# Nanobody design against Phage PVL protein

Target, Phage PVL protein: MKIVTKKQLNLSQLIEWIWENEIKNISCRRLNRRVFEYVWVNENSDIEFNEDMVFRKDDMFEFEVEEEITENTRFKELVCLDVDDDYCSYKNVSISDFLGDRVRAVYISNDDFTMTLIWHDGKLVG

Starting nanobody, numbered sequentially along the chain: QVQLVESGGGLVQAGGSLRLSCAASGYTGLIILLGWFRQAPGKEREGVAAMDITLGEPLYADSVKGRFTISRDKGKNTVYLQMDSLKPEDTATYYCAALYRSPGGSLEYQWGQGTQVTVSS

This is the structural model for those sequences.
């Protein structure tokens, strides 16, 4: 299953992630300043930005990642809906850690405060 | 290069509405974002609202959230800014802007001519 998630990193983390993973052809939006400020990652994993852009150490950047996931993929946080209609959050877990009939659905949390359904009725969605 | 054709400014009473449009054409590179900035006399140009083309989502300055709505014509690179509940503070020159990456790899804003929006009390 492939999912699209939103992630946020500061500049140093972003650069390291881009180059270690040879990320290409994405835009990264700077948060919590004037709107409409971007860094572009080109086809060579080079980082492009307009010449007037000044980076601060606390700048955060938002971008989308397409990821292949399985029931064994580990996440920093999952939200589970149980049979009693309760939502619970778990850290550093995979879907397979919930091997029982008490979980109805599993979601990931997006950095824009939405949730994406990834597992339902014993199967990955999609 | 990008050609930006904008329209829709004018004079309106406080509480009124205006609709701006901007069409982008004449380009071979990538438009990442298409929308509006504004500038009042003596102030810095500021972002107002834009459509993030790469993520497919609208972006708004806090000062206009809930009053302005940006939309896109999916068949064309045209965006519309519906401005409702206008205030005298919204008086400014509004510029259509595209964040554009040329085929040669430069990332720059391209600007329209600007259109005046004047909100009287």
């Amino acid at each position: 299953m492939k999912i699209v998630t939103k992630k946020q990193l500061n500049l140093s983390q972003l650069i390291e992630w881009i180059w270690e993973n040879e990320i290409k052809n994405i835009s990264c939006r700077r948060l919590n300043r004037r709107v409409f400020e971007y860094v572009w990652v080109n086809e060579n994993s080079d980082i492009e930005f307009n010449e007037d852009m000044v980076f601060r150490k606390d700048d955060m950047f938002e971008f989308e990642v397409e990821e292949e996931i399985t029931e064994n993929t580990r996440f920093k946080e999952l939200v589970c809906l149980d049979v009693d209609d309760d939502y619970c959050s778990y850290k550093n877990v995979s879907i397979s850690d919930f091997l029982g009939d008490r979980v109805r659905a599993v979601y990931i949390s997006n950095d824009d405060f939405t949730m994406t359904l990834i597992w339902h009725d014993g199967k990955l969605v999609g | 290069q990008v050609q930006l054709v904008e329209s829709g400014g004018g004079l309106v009473q406080a509480g009124g509405s205006l609709r701006l449009s901007c069409a982008a054409s004449g380009y071979t590179g990538l438009i990442i974002l298409l929308g509006w900035f504004r500038q009042a006399p003596g102030k810095e140009r500021e972002g107002v609202a834009a459509m993030d083309i790469t993520l497919g989502e609208p972006l708004y300055a806090d000062s206009v959230k809930g009053r302005f709505t940006i939309s896109r014509d999916k068949g064309k690179n045209t965006v519309y800014l519906q401005m409702d509940s206008l205030k005298p503070e919204d008086t400014a020159t509004y510029y259509c802007a595209a964040l554009y990456r040329s085929p040669g790899g430069s990332l720059e804003y391209q600007w329209g001519q600007g259109t005046q929006v004047t909100v009287s009390s």

Every structure and binding outcome here is a computed prediction, with no affinity measurement behind it.

## CDR2 and CDR3 side chains

Round 1 tries E57Y in the nanobody's CDR2, which is predicted to impair binding. Glu57 forms a salt bridge with target Lys6, although it also lies near the like-charged target Glu62. The tyrosine variant cannot be placed reliably on the target, so its contacts are unknown, but the salt bridge may be worth more than the repulsion costs. The starting design remains the parent sequence, the best so far and the basis for the next round.

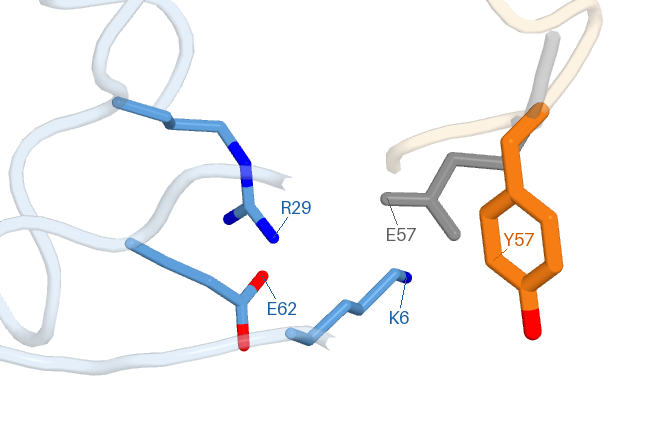
E57Y laid onto the earlier design's pose, with the old side chain in gray, the new one in orange, and target Lys6, Arg29 and Glu62 in blue. These views use one predicted model apiece and draw its polar contacts as dashes; the description keeps to bonds found in a majority of the models.

In round 2, L107V in CDR3 lowers predicted affinity. Leu107 rests against target Phe49, while the valine variant has no dependable modelled position. Valine is also hydrophobic but is shorter, and it may fall short of the ring. Leucine stays.

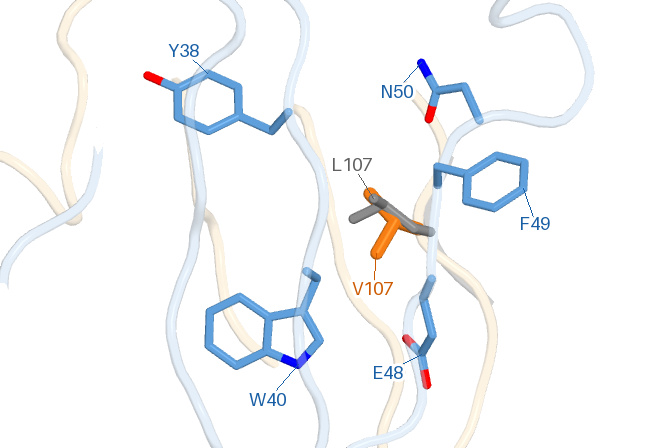
L107V with target Tyr38, Trp40, Glu48, Phe49 and Asn50.

Round 3 makes R101G in CDR3, and the change is predicted to be tolerated. Arg101 lies against target Trp40 and forms salt bridges with target Glu43 and Glu48. Glycine keeps none of this, but binder Phe37 gains contact with target Val35, and binder Leu107 with target Tyr38. These gains may offset the loss, or the arginine may contribute less than its contacts suggest. With no clear benefit, the change is not kept.

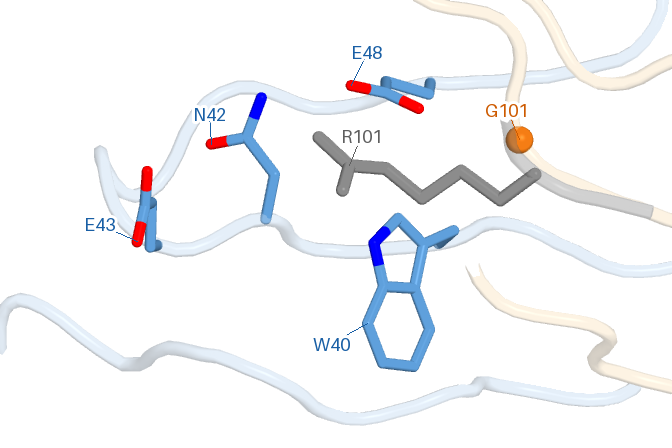
R101G with target Trp40, Asn42, Glu43 and Glu48.

## Around target Phe36 and Tyr38

L59K, the CDR2 change in round 4, is predicted to be damaging. Leu59 sits against target Arg29 and Phe36, and no trustworthy complex emerges with lysine. A likely reason is that lysine replaces a branched hydrophobic group with a positive charge beside an arginine. The parent sequence stands.

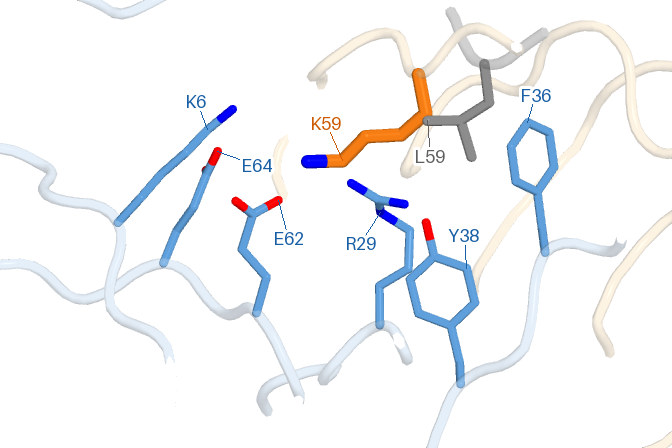
L59K with nearby target residues, including Arg29, Phe36 and Tyr38.

Round 5 puts L33W into CDR1, and predicted affinity is lower. Leu33 touches both Phe36 and Tyr38 of the target. The variant's placement is uncertain, but the much larger indole may not fit against these rings. The change is dropped.

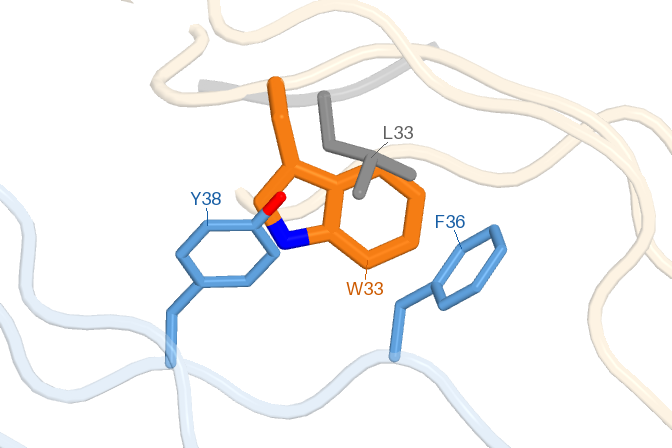
L33W with target Phe36 and Tyr38.

In round 6, Y109M in CDR3 is predicted to impair binding. Tyr109 hydrogen-bonds to the backbone of target Phe36, whereas the methionine variant yields no reliable binding arrangement. Methionine lacks both the hydroxyl and the aromatic ring, and this round cannot tell which loss matters. The parent sequence keeps tyrosine.

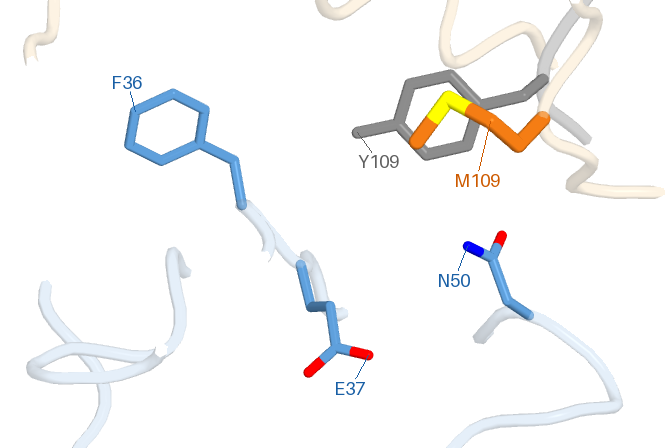
Y109M with target Phe36, Glu37 and Asn50.

## CDR2 beside target Glu62 and Glu64

Round 7 introduces L55R in CDR2, which is predicted to improve binding. Leu55 simply leans on target Glu64. Arg55 keeps that contact, adds a salt bridge with target Glu62, and hydrogen-bonds to the backbones of target Ser27 and Glu62. Its long reach and charged, hydrogen-donating tip appear to suit this polar patch, despite the positive target Arg29 nearby. Binder Glu57 also ends up near the like-charged target Glu64. The variant becomes the parent sequence.

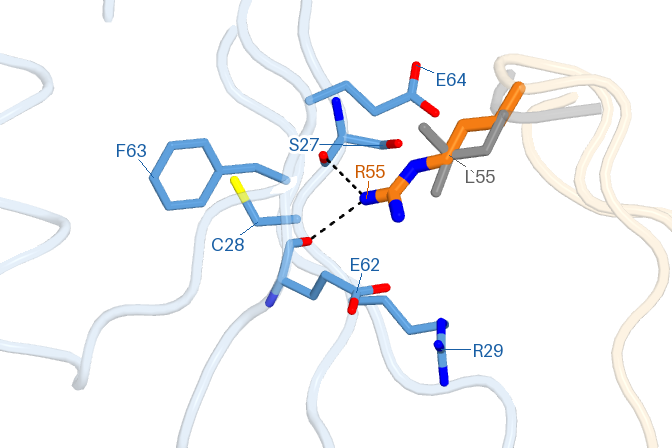
L55R with target Ser27 to Arg29 and Glu62 to Glu64.

## Across the CDR loops

Round 8 combines L30G/S106G/Y109W, and the set is predicted to be advantageous. In CDR1, Gly30 gives up the contact that leucine makes with target Trp40. In CDR3, Ser106 only grazes target Glu48, whereas Gly106 hydrogen-bonds to it through the binder backbone. Trp109 loses tyrosine's hydrogen bond and just brushes target Phe36 and Asn50. Elsewhere, binder Leu107 gains contact with target Tyr38 and Val39, and binder Arg55 comes near the like-charged target Lys6.

Glycine's flexibility may let CDR3 settle closer, though no single change can be credited. Read alongside Y109M, the result hints that a ring at position 109 matters more than the hydrogen bond. All three changes carry forward.

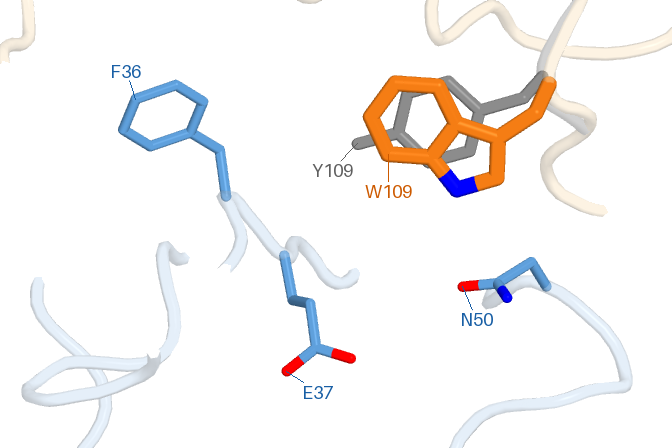
Y109W with target Phe36, Glu37 and Asn50.

With S102G in round 9, predicted affinity is essentially unchanged. Neither serine nor glycine at this CDR3 position holds a lasting contact with the target. The backbone of binder Leu107 gains a hydrogen bond to target Asn50, and binder Arg55 is no longer close to target Lys6, but these shifts bring no evident benefit. Serine stays.

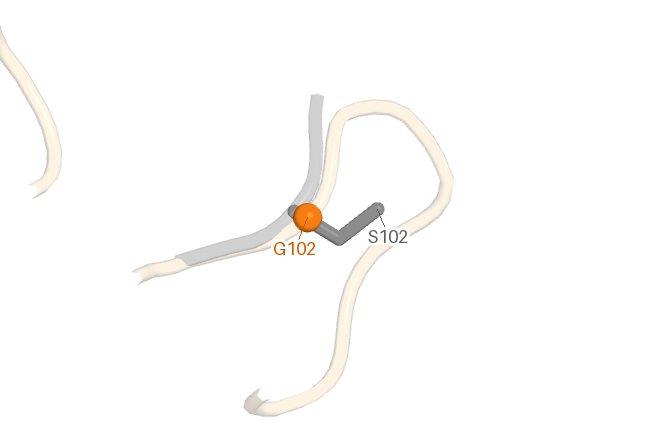
S102G, with no target residue close enough to draw.

Round 10 tries I32M/A50F/L107I, one change in each CDR, and is predicted to be severely damaging. In the parent sequence, Ile32 lies against target Tyr38 and Trp40, and Ala50 against target Phe36. Leu107 nestles among target Tyr38 to Trp40 and Glu48 to Asn50, and shares a backbone hydrogen bond with target Phe49. The variant cannot be positioned with confidence. Phenylalanine may crowd a space suited to alanine, and the other changes alter closely fitted shapes, but their effects cannot be separated. None is kept.

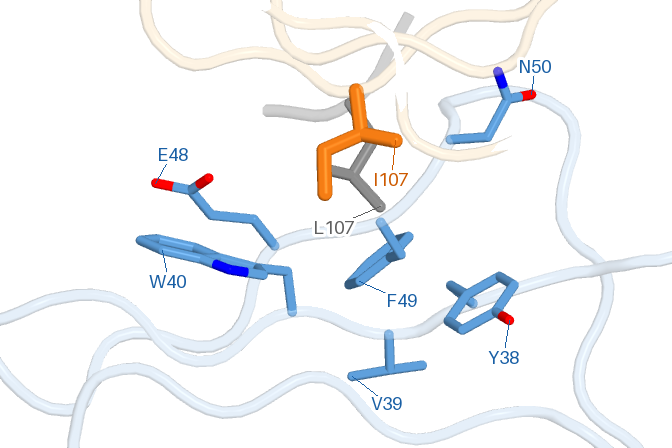
L107I with target Tyr38 to Trp40 and Glu48 to Asn50.

G29S in round 11 is predicted to be tolerated. This CDR1 position makes no persistent contact with the target as either residue, which probably explains the neutral result. The parent sequence is unchanged.

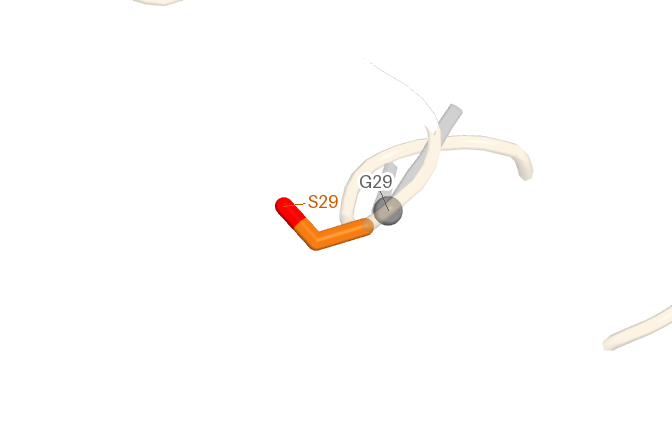
G29S, with no target residue near enough to be shown.

Round 12 makes L33N/T54I/R55K across CDR1 and CDR2, and predicted affinity is lower. Asn33 still touches target Tyr38 and adds a hydrogen bond to it, but loses leucine's contact with target Phe36. Ile54 trades threonine's hydrogen bond to target Ser27 for contact with target Trp40. Lys55 forms a salt bridge with target Glu64 in place of arginine's bonds to target Ser27 and Glu62.

Neighbours shift too: binder Ile32 and Asp52 both leave target Tyr38, with Asp52 bonding to target Ser27 instead. New contacts from binder Leu107 to target Asn50 and from binder Trp109 to target Tyr38 apparently do not compensate. The cost cannot be assigned to one change, and the set is discarded.

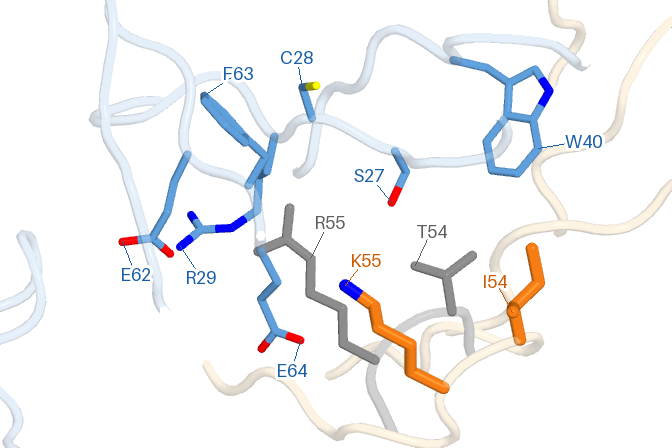
T54I/R55K with target residues including Ser27, Trp40, Glu62 and Glu64.

## The target's acidic patches

In round 13, E108K in CDR3 gives higher predicted affinity. Glu108 has no stable partner on the target, while Lys108 forms a salt bridge with target Glu51. The backbone of neighbouring Leu107 also gains a hydrogen bond to target Asn50. That bond appears without benefit in round 9, so the new charge pairing is the likelier cause. E108K joins the parent sequence.

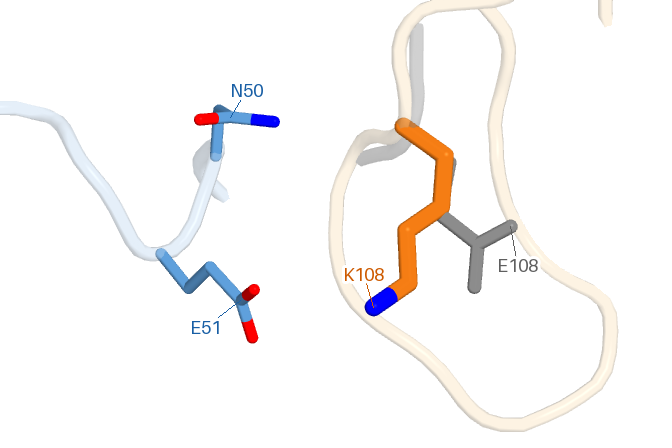
E108K with target Asn50 and Glu51.

Round 14 combines R55Q/R101Y/G105N in CDR2 and CDR3, and is predicted to impair binding greatly. Gln55 still touches target Glu64 but loses arginine's salt bridge and its hydrogen bonds to the target backbone. Tyr101 lies against target Trp40, Asn42 and Glu48 and hydrogen-bonds to Glu48, but forms no salt bridges. Asn105, like glycine, only skims target Glu48. In the framework, Phe37 loses contact with target Val35, while Glu44's salt bridge and Glu46's contact with target Arg34 disappear. Since R101G is tolerated in an earlier parent sequence, the loss of Arg55 is a plausible contributor, though it is not isolated here. The parent sequence stands.

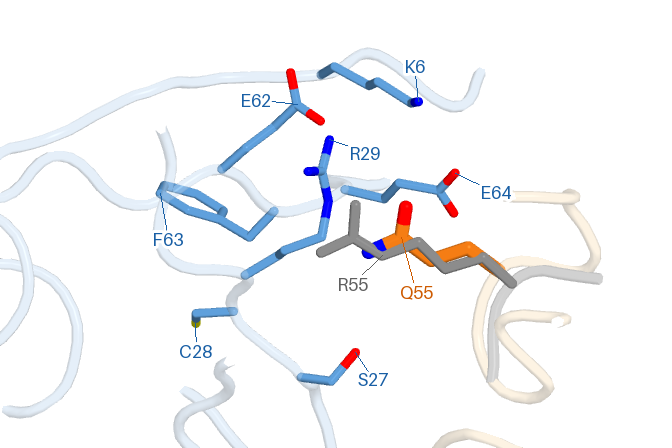
R55Q with target residues including Ser27, Arg29, Glu62 and Glu64.

## CDR1 against target Tyr38 and Trp40

Round 15 tries I32A in CDR1, and predicted affinity falls sharply. Ile32 spans target Tyr38 and Trp40, while alanine keeps contact with neither. Binder Phe37, Glu46 and Leu107 also lose contact with target Val35, Arg34 and Glu48, respectively. Isoleucine's hydrophobic bulk may therefore help seat the whole nanobody. Ile32 is retained.

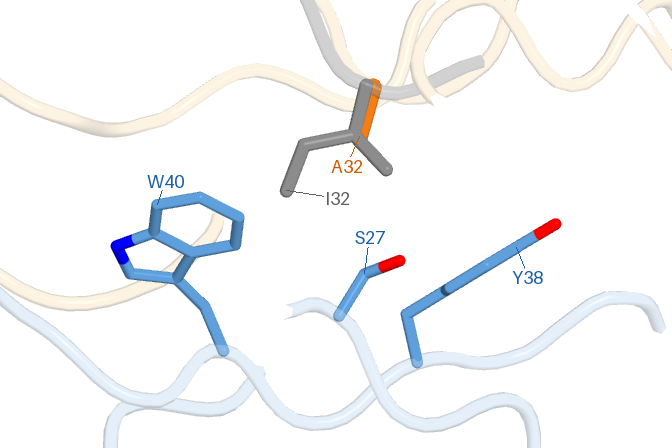
I32A with target Ser27, Tyr38 and Trp40.

## The whole interface

The best design comes from round 13 and carries L30G/L55R/S106G/E108K/Y109W. It is predicted to bind far better than the starting nanobody, although its modelled interface is only moderately certain.

Its sequence: QVQLVESGGGLVQAGGSLRLSCAASGYTGGIILLGWFRQAPGKEREGVAAMDITRGEPLYADSVKGRFTISRDKGKNTVYLQMDSLKPEDTATYYCAALYRSPGGGLKWQWGQGTQVTVSS

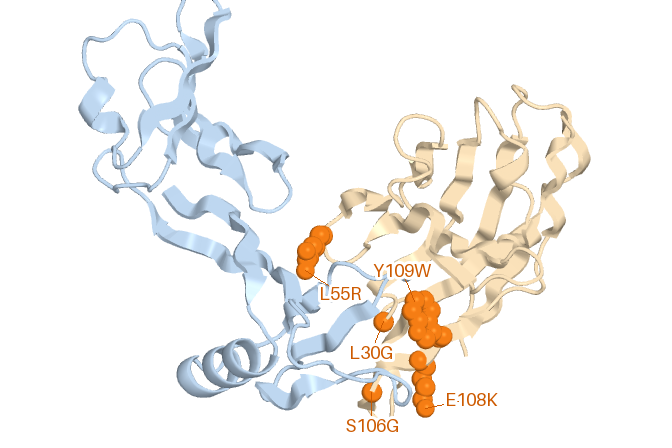
The final complex, with the target in pale blue, the binder in pale orange, and side chains that differ from the start as orange spheres.

The predictions favor well-fitted aliphatic side chains against the target's aromatic Phe36, Tyr38, Trp40 and Phe49. Binder Ile32, Leu33, Leu59 and Leu107 fill this role, with Ile32 showing the largest loss from a single change. Around them, the predictions favor complementary charges: binder Arg55 with target Glu62 and the nearby backbone, binder Glu57 with target Lys6, and binder Lys108 with target Glu51. Glycine at binder position 106 and an aromatic residue at 109 have weaker support, while positions 29, 101 and 102 tolerate the single changes tried.

The changes to avoid, on these predictions, are shortening binder Ile32 or Leu107, adding bulk at Leu33, placing a positive charge at Leu59, and removing the charge of Glu57. Replacing Arg55 also looks risky, although lysine and glutamine are tried there only alongside other changes.